The target was a CARD domain-containing protein from Percomorphaceae.

Target sequence: MDNAGHIYNFNMFFYVLLFQTAKFVDDNKAALFQRVSEVMAIVDKLGDMVHSETYSVILSKQTSQDQMRELFQRTLRSGGVVVKAAFYDILKKDHASLVKSLGKSCCC

Starting nanobody (VHH) sequence: QLQLVESGGGLVQAGGSMRLSCAASGSSFSSHMGWHRQAPGKQRELVAAISSLGTKYDDSVKGRFTISRDNTKNTVYLQMNSLKVEDTAVYYCARLALGPRLKQYWGQGTQVTVSS

Folding the sequences together gives this model.
Amino acid sequence: MDNAGHIYNFNMFFYVLLFQTAKFVDDNKAALFQRVSEVMAIVDKLGDMVHSETYSVILSKQTSQDQMRELFQRTLRSGGVVVKAAFYDILKKDHASLVKSLGKSCCC
Amino acid sequence: QLQLVESGGGLVQAGGSMRLSCAASGSSFSSHMGWHRQAPGKQRELVAAISSLGTKYDDSVKGRFTISRDNTKNTVYLQMNSLKVEDTAVYYCARLALGPRLKQYWGQGTQVTVSS
């Protein structure tokens, strides 16, 4: 019961934007590990993209850095471009200043 | 259930301008939207796309069309300048829902007719 277009109506332009978003997430991995807090809020918003066992593992970690490490290692790595793009959308909404600071191309 | 409503189409003279709007309703969550068009006898093609990170345009409209969004209204716009007769088509708003399985949602379409 898929009332949406699939591969036929989804073309290279959307894939390019998703891929660029996923690359942004990968390129800034270290900063994300250090600066993202309240990781369970992000995990909750990812919803069905996070396997229930992975949810429990992340919840069990003592620090946000370890929670982020597990989220990357388990959910983002296996979920690829789509899950990384969803993660970016959540960060853009909930951690906008962090995303803005990472989006600068200037080395200053 | 997500719904997309396009507006702003109509008849315009070559060299003119037009702005299309697409309001997204429903409880879904995604920043990935775009505009497609379909001319008579041709396949539907992506014209412009926008996400939280940036924009992308088909080469045939680059420099003439601008996609933008109003995050507070869940609305995306397509500003079309320097219109040509070959821009005549039905323009469809599209939204990509990110989830375990990608889904793409379409509006009903709005006709843009460019006369010489």
């Amino acid at each position: 019961m898929d009332n949406a277009g699939h591969i036929y109506n989804f073309n290279m332009f959307f894939y390019v934007l998703l891929f660029q978003t996923a690359k942004f997430v990968d390129d800034n991995k270290a900063a994300l590990f250090q600066r993202v807090s309240e990781v369970m809020a992000i995990v909750d918003k990812l919803g069905d993209m996070v396997h229930s066992e992975t949810y429990s593992v992340i919840l069990s970690k003592q620090t946000s850095q370890d929670q982020m490490r597990e989220l990357f290692q388990r959910t983002l790595r296996s979920g690829g471009v789509v899950v990384k793009a969803a993660f970016y959308d959540i960060l853009k909404k909930d951690h906008a200043s962090l995303v803005k600071s990472l989006g600068k191309s200037c080395c200053c | 259930q997500l719904q997309l409503v396009e507006s702003g189409g109509g008849l315009v003279q070559a060299g003119g301008s037009m702005r299309l709007s697409c309001a997204a309703s429903g409880s879904s969550f995604s920043s990935h939207m775009g505009w497609h068009r379909q001319a008579p006898g041709k396949q539907r093609e992506l014209v412009a796309a926008i996400s939280s990170l940036g924009t992308k345009y088909d080469d045939s409209v680059k420099g003439r069309f601008t996609i933008s969004r109003d995050n507070t209204k869940n609305t995306v716009y397509l500003q079309m300048n320097s219109l040509k007769v070959e821009d005549t088509a039905v323009y469809y708003c599209a939204r990509l829902a990110l989830g375990p399985r990608l889904k793409q949602y379409w509006g009903q379409g709005t006709q843009v007719t460019v006369s010489s």

Binding was never measured, and all structures and outcomes described here are computational predictions.

## Round 1: M33Y

The mutation M33Y placed a tyrosine at position 33 of the binder (numbered sequentially along the chain), where a CDR1 methionine had only grazed target Phe14. On first assessment, it seemed neutral for predicted binding, and the starting design remained the template, the best design so far. Tyr33 made equally slight contact with Phe14, suggesting that the ring found little additional surface to cover.

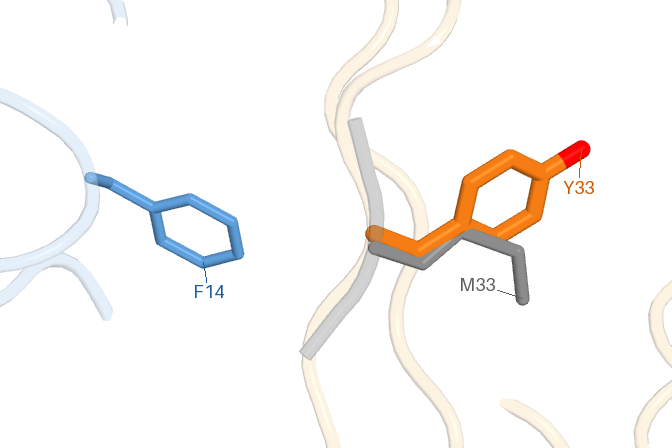
Close-up of M33Y beside target Phe14, with the old side chain in gray, the new one in orange and the target residue in blue. Dashes in these pictures mark polar contacts in a single prediction; the discussion ignores those that don't recur across predictions.

## Round 2: L96W

In CDR3, L96W replaced a leucine that rested against target Phe14 and Leu18. The modelled interaction was undisturbed by the mutation, which was not retained. Trp96 kept Phe14 but touched target Phe10 in place of Leu18, so one hydrophobic contact may simply have offset another.

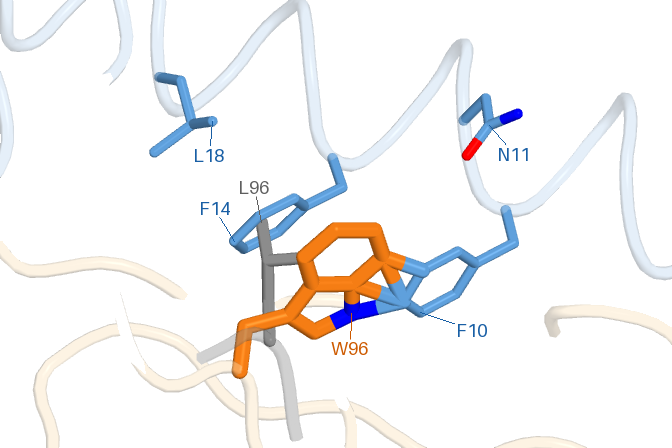
L96W with target Phe10, Asn11, Phe14 and Leu18.

## Round 3: R101Q

R101Q removed the charge from binder Arg101, a CDR3 residue without a consistent partner on the target. With glutamine there, the binder was predicted to grip about as well as before, and the template was unchanged. Gln101 likewise formed no lasting contact, which probably explained why the charge mattered little.

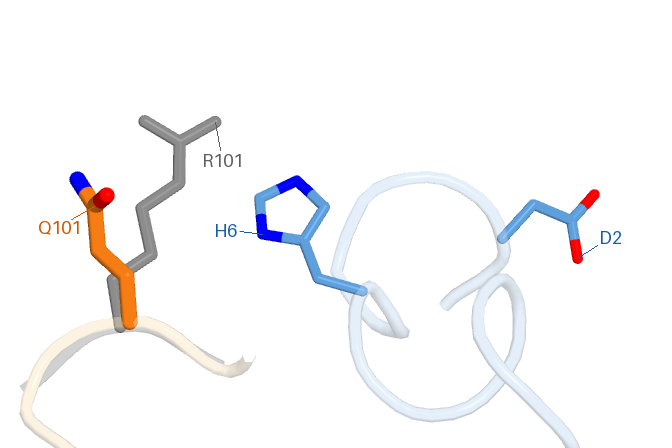
R101Q with target Asp2 and His6.

## Round 4: A49L

A49L enlarged a CDR2 alanine that lay in marginal contact with target Phe14 and Leu17. The mutation appeared to hurt predicted binding and was discarded. The variant could not be placed reliably on the target, leaving its contacts unknown. One possibility was that the branched leucine needed more room than this site offered.

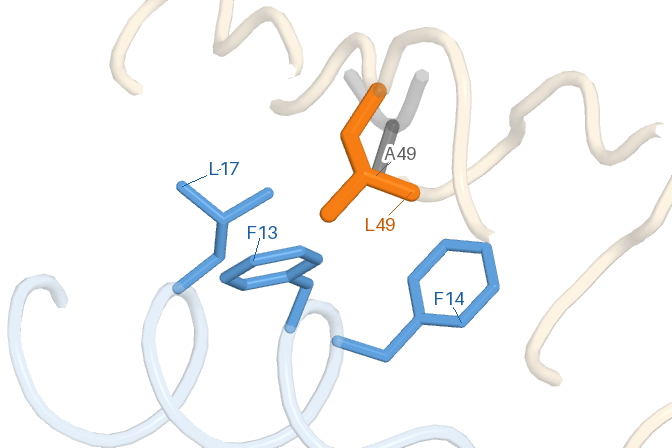
A49L with target Phe13, Phe14 and Leu17.

## Round 5: Q104M

Q104M substituted methionine for the CDR3 glutamine that lay against target Phe10. Owing to this mutation, the computed interaction was reinforced, and the variant became the template. Met104 settled against target Phe14. A flexible, nonpolar thioether probably suited this aromatic patch better than an amide, which is costly to remove from water without a hydrogen-bonding partner.

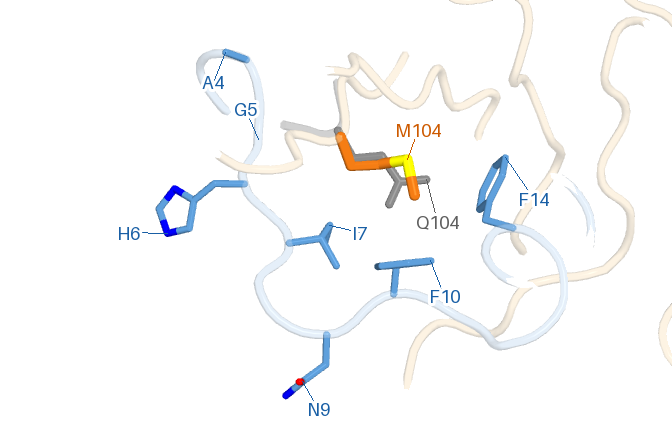
Q104M with nearby target residues, including His6, Ile7, Phe10 and Phe14.

## Round 6: R101Y

R101Y introduced an aromatic ring in place of binder Arg101, which still had no persistent contact with the target. The predicted grip of this binder was about the same, and arginine was kept. Tyr101 did not engage the target either. Taken with the glutamine variant, this suggested that position 101 contributed little to the interface.

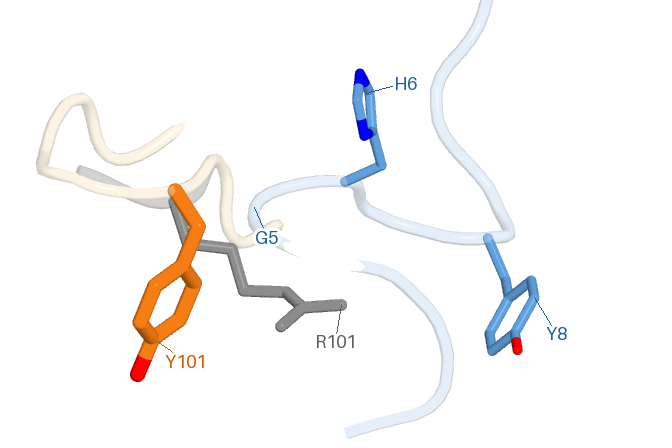
R101Y with target Gly5, His6 and Tyr8.

## Round 7: L53I

In CDR2, L53I exchanged leucine for its isomer at a position contacting target Thr21, Phe24 and Tyr88. The mutation seemed to help binding in the prediction and joined Q104M in the template.

Ile53 retained Thr21 and Tyr88 but met target Gln20 instead of Phe24. Nearby, binder His32 gained a hydrogen bond to target Asp89. Binder Ser52 recovered a bond to Asp89 that had been present in the starting design and added a backbone hydrogen bond with target Lys92. Conversely, binder Ser31 lost its backbone bond to Asp89, and His32 drew away from target Leu17 and Leu18. Moving the side-chain branch closer to the backbone may have reseated the loops, so the benefit need not have come from the contacts of Ile53 alone.

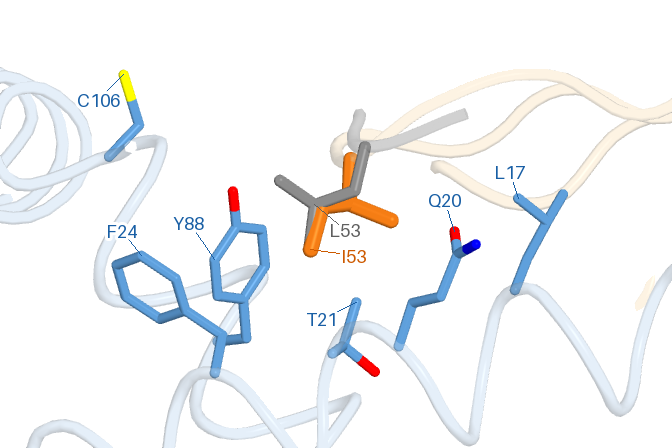
L53I with surrounding target residues, including Gln20, Thr21, Phe24 and Tyr88.

## Round 8: H32Y

H32Y altered the CDR1 histidine that touched target Phe14 and was hydrogen-bonded to target Asp89. As a result, the predicted interaction was strengthened, and the mutation was carried forward.

Tyr32 lay against target Phe14, Leu17, Leu18 and Ala85 and formed a hydrogen bond to target Thr21 in place of the one to Asp89. Binder Ser31 regained its backbone bond to Asp89 and binder Met104 reached target Phe10, although binder Leu98 lost contact with Leu18. The larger, less polar ring probably filled this hydrophobic surface more completely than the imidazole had.

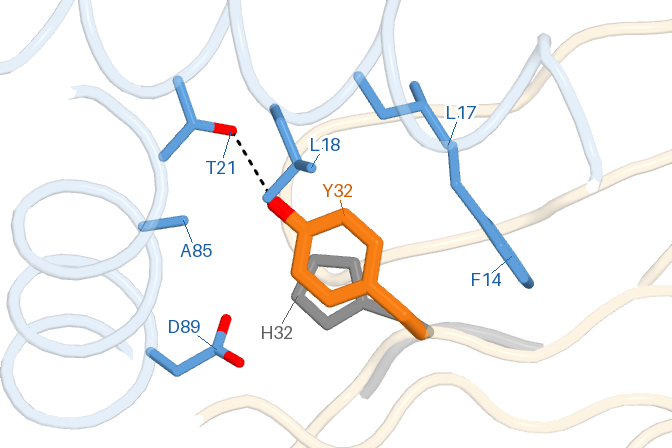
H32Y with target Phe14, Leu17, Leu18, Thr21, Ala85 and Asp89.

## Round 9: T55W

T55W put a tryptophan in CDR2, where threonine had just brushed target Leu17. With this mutation, the binder was expected to hold the target about as firmly as before, so the template stood. Trp55 also did no more than brush Leu17, implying that most of the indole remained outside the interface.

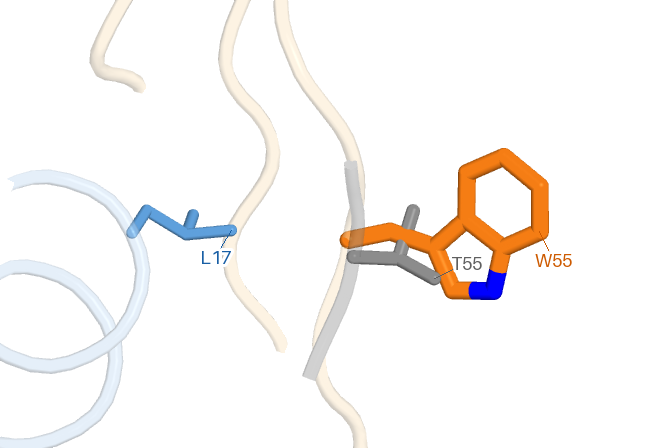
T55W with target Leu17.

## Round 10: Y32F

Y32F removed the hydroxyl from binder Tyr32, which had been hydrogen-bonded to target Thr21 while its ring contacted target Phe14, Leu17, Leu18 and Ala85. The mutation appeared neutral for computed binding, and tyrosine was retained. Phe32 preserved the ring contacts without the hydrogen bond, and binder Leu96 gained contact with Leu18. The earlier advantage over histidine therefore seemed to owe more to packing of the ring than to the bond with Thr21.

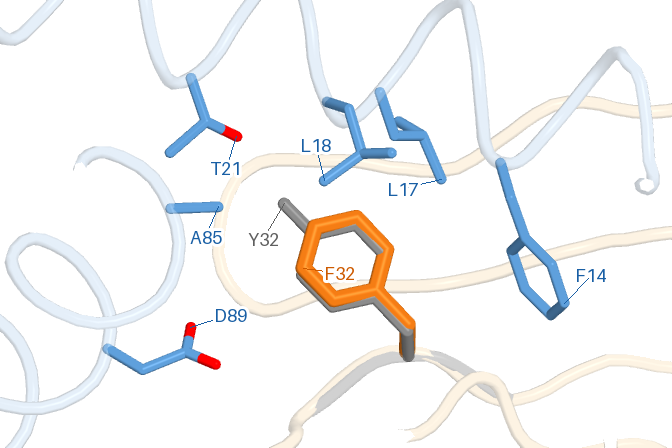
Y32F with target Phe14, Leu17, Leu18, Thr21, Ala85 and Asp89.

## Round 11: G54R

G54R added a long, charged side chain to CDR2 at a glycine that only skimmed target Leu17. The modelled interaction was severely undermined by the mutation, and it was rejected.

Arg54 reached target Gln20 and Cys106, and binder Leu96 and Leu98 both gained contact with target Leu18. However, its CDR2 neighbours lost packing: Ser52 against target Lys92, Ile53 against Gln20, and Lys56 against Leu17. Glycine may have allowed a backbone conformation or a close approach that arginine could not, with the new contacts failing to compensate.

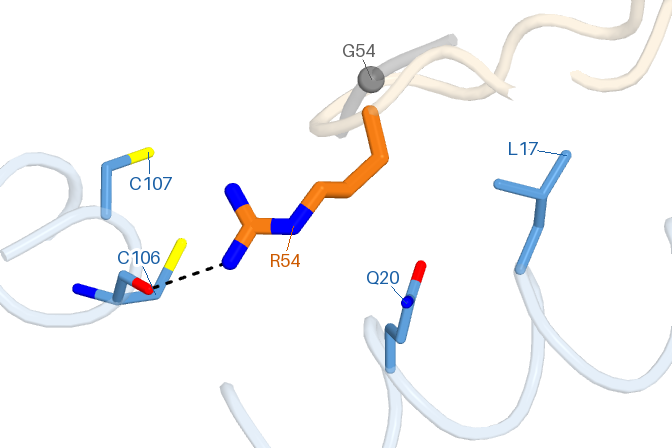
G54R with target Leu17, Gln20, Cys106 and Cys107.

## Round 12: A94I

A94I enlarged a CDR3 alanine at the very edge of contact with target Phe14. With isoleucine, the binder's predicted hold was much the same, and the mutation was not adopted. Ile94 did pack against Phe14, but the added contact brought no evident benefit, perhaps because other binder residues already covered much of that ring.

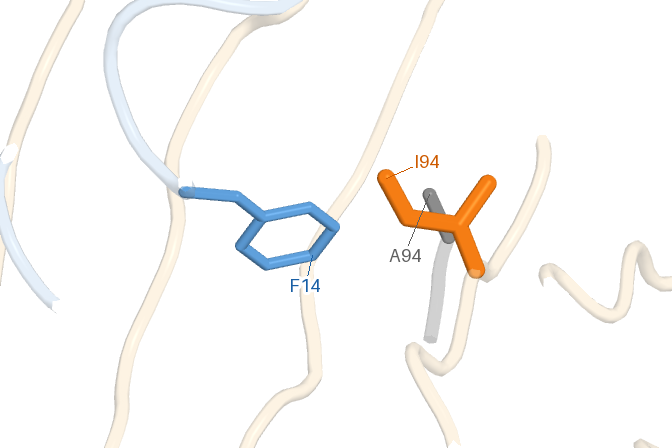
A94I with target Phe14.

## Round 13: Y57G

Y57G deleted the side chain of a CDR2 tyrosine that made only glancing contact with target Phe13. Predicted binding seemed unaffected, and the template kept its tyrosine. Gly57 remained on the fringe of Phe13, and tolerance of so large a deletion suggested that the tyrosine ring had supplied little to the interface.

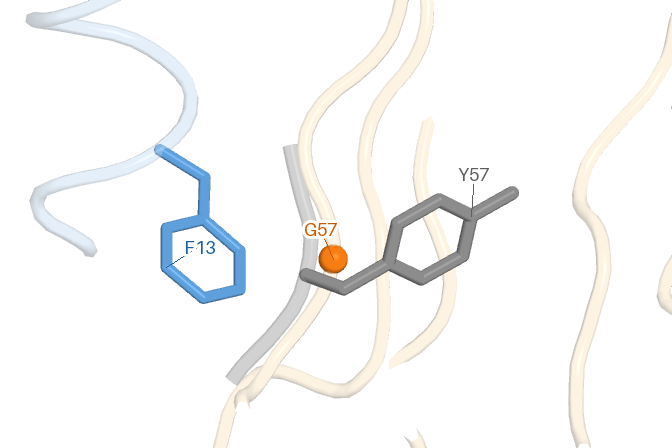
Y57G with target Phe13.

## Round 14: G34F

In CDR1, G34F placed a phenylalanine where glycine had lightly touched target Phe14. Because of this mutation, the computed interaction was greatly weakened, and glycine was kept.

Phe34 itself still scarcely reached Phe14. Binder Ala49 and Met104 lost their packing against that residue, and binder Pro100 parted from target Met49, although binder Leu102 gained contact with Phe14. The ring probably crowded the binder's own side chains and distorted the surface presented to the target.

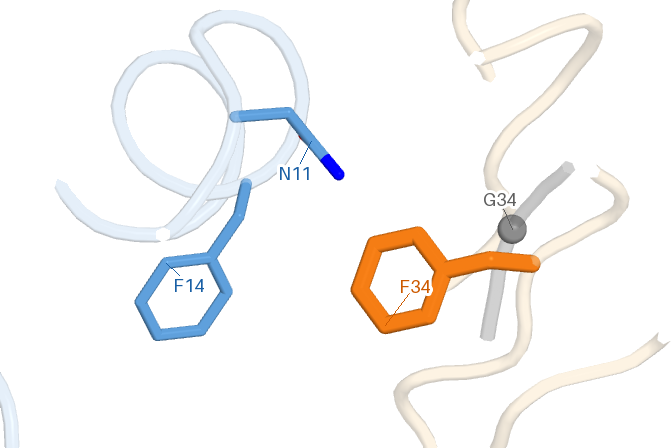
G34F with target Asn11 and Phe14.

## Round 15: S52Y

S52Y replaced a CDR2 serine that contacted target Tyr88 and Lys92, with a hydrogen bond to target Asp89 and a backbone hydrogen bond with Lys92. With tyrosine, the binder was predicted to grip about equally well, leaving the template as it was. Tyr52 lost these bonds but lay against Tyr88, Asp89 and Lys92, while binder Ile53 gained contact with target Phe24. Broader packing may have balanced the loss of polar interactions.

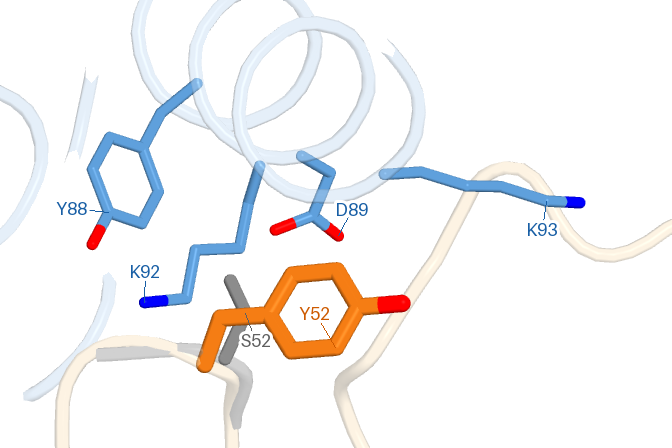
S52Y with target Tyr88, Asp89, Lys92 and Lys93.

## Round 16: S51R

S51R substituted arginine for the small CDR2 serine that sat against target Leu17. The mutation appeared to harm predicted binding greatly and was not kept. No dependable arrangement of the complex emerged, so contacts could not explain the loss. A bulky, charged side chain would plausibly have been difficult to accommodate so close to a hydrophobic helix face.

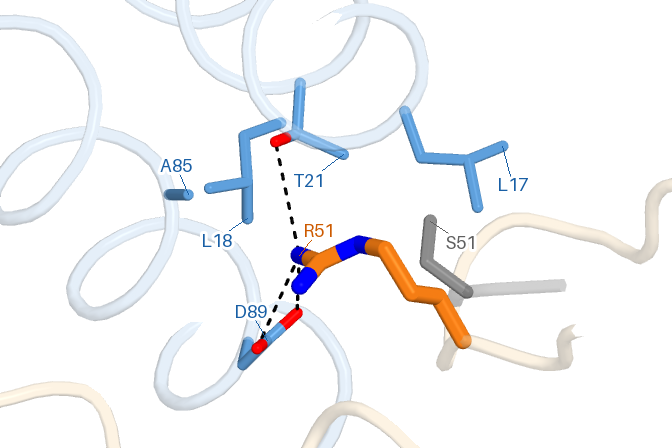
S51R with target Leu17, Leu18, Thr21, Ala85 and Asp89.

## The final design and the preferences of the target

The best design in the series was the template established in round 8, which combined H32Y, L53I and Q104M. It was predicted to bind far better than the starting design, and its interface was modelled with confidence.

Final sequence: QLQLVESGGGLVQAGGSMRLSCAASGSSFSSYMGWHRQAPGKQRELVAAISSIGTKYDDSVKGRFTISRDNTKNTVYLQMNSLKVEDTAVYYCARLALGPRLKMYWGQGTQVTVSS

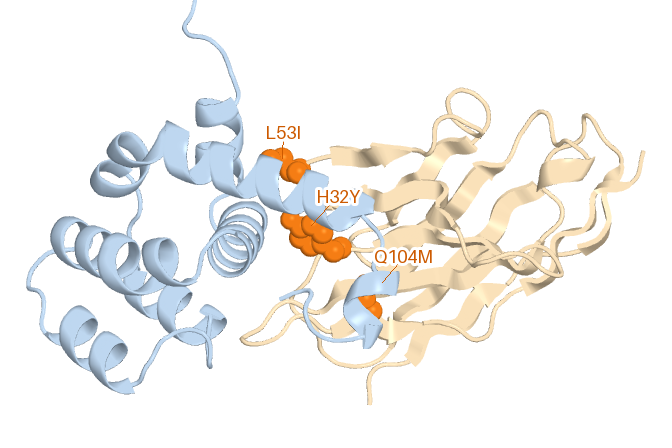
The whole final complex, with the target in pale blue, the binder in pale orange and the side chains that differ from the start as orange spheres.

The predictions favored a binder that covered the target's hydrophobic surface around Phe10, Phe14, Leu17 and Leu18. On the binder, this meant tyrosine or phenylalanine at position 32 and methionine rather than glutamine at 104. Isoleucine was preferred to leucine at 53, beside target Gln20, Thr21 and Tyr88. Binder Ser31 and Ser52 supplied hydrogen bonds to target Asp89, although tyrosine served about equally at 52. Further packing came from binder Phe29 on target Ile90, binder Leu46, Lys56 and Asp58 on target Phe13, binder Leu98 and Leu102 on target Val82, and binder Pro100 on target Asp48 and Met49, but these positions were not varied.

The predictions also favored keeping binder Gly34, Ala49, Ser51 and Gly54 small, since the bulky replacement tried at each was detrimental, greatly so at 34, 51 and 54. The mutations at 33, 55, 57, 94, 96 and 101 made little difference. Overall, the modelled target rewarded well-fitting nonpolar or aromatic side chains at positions already in contact with it, and penalized added bulk at several small residues beside them.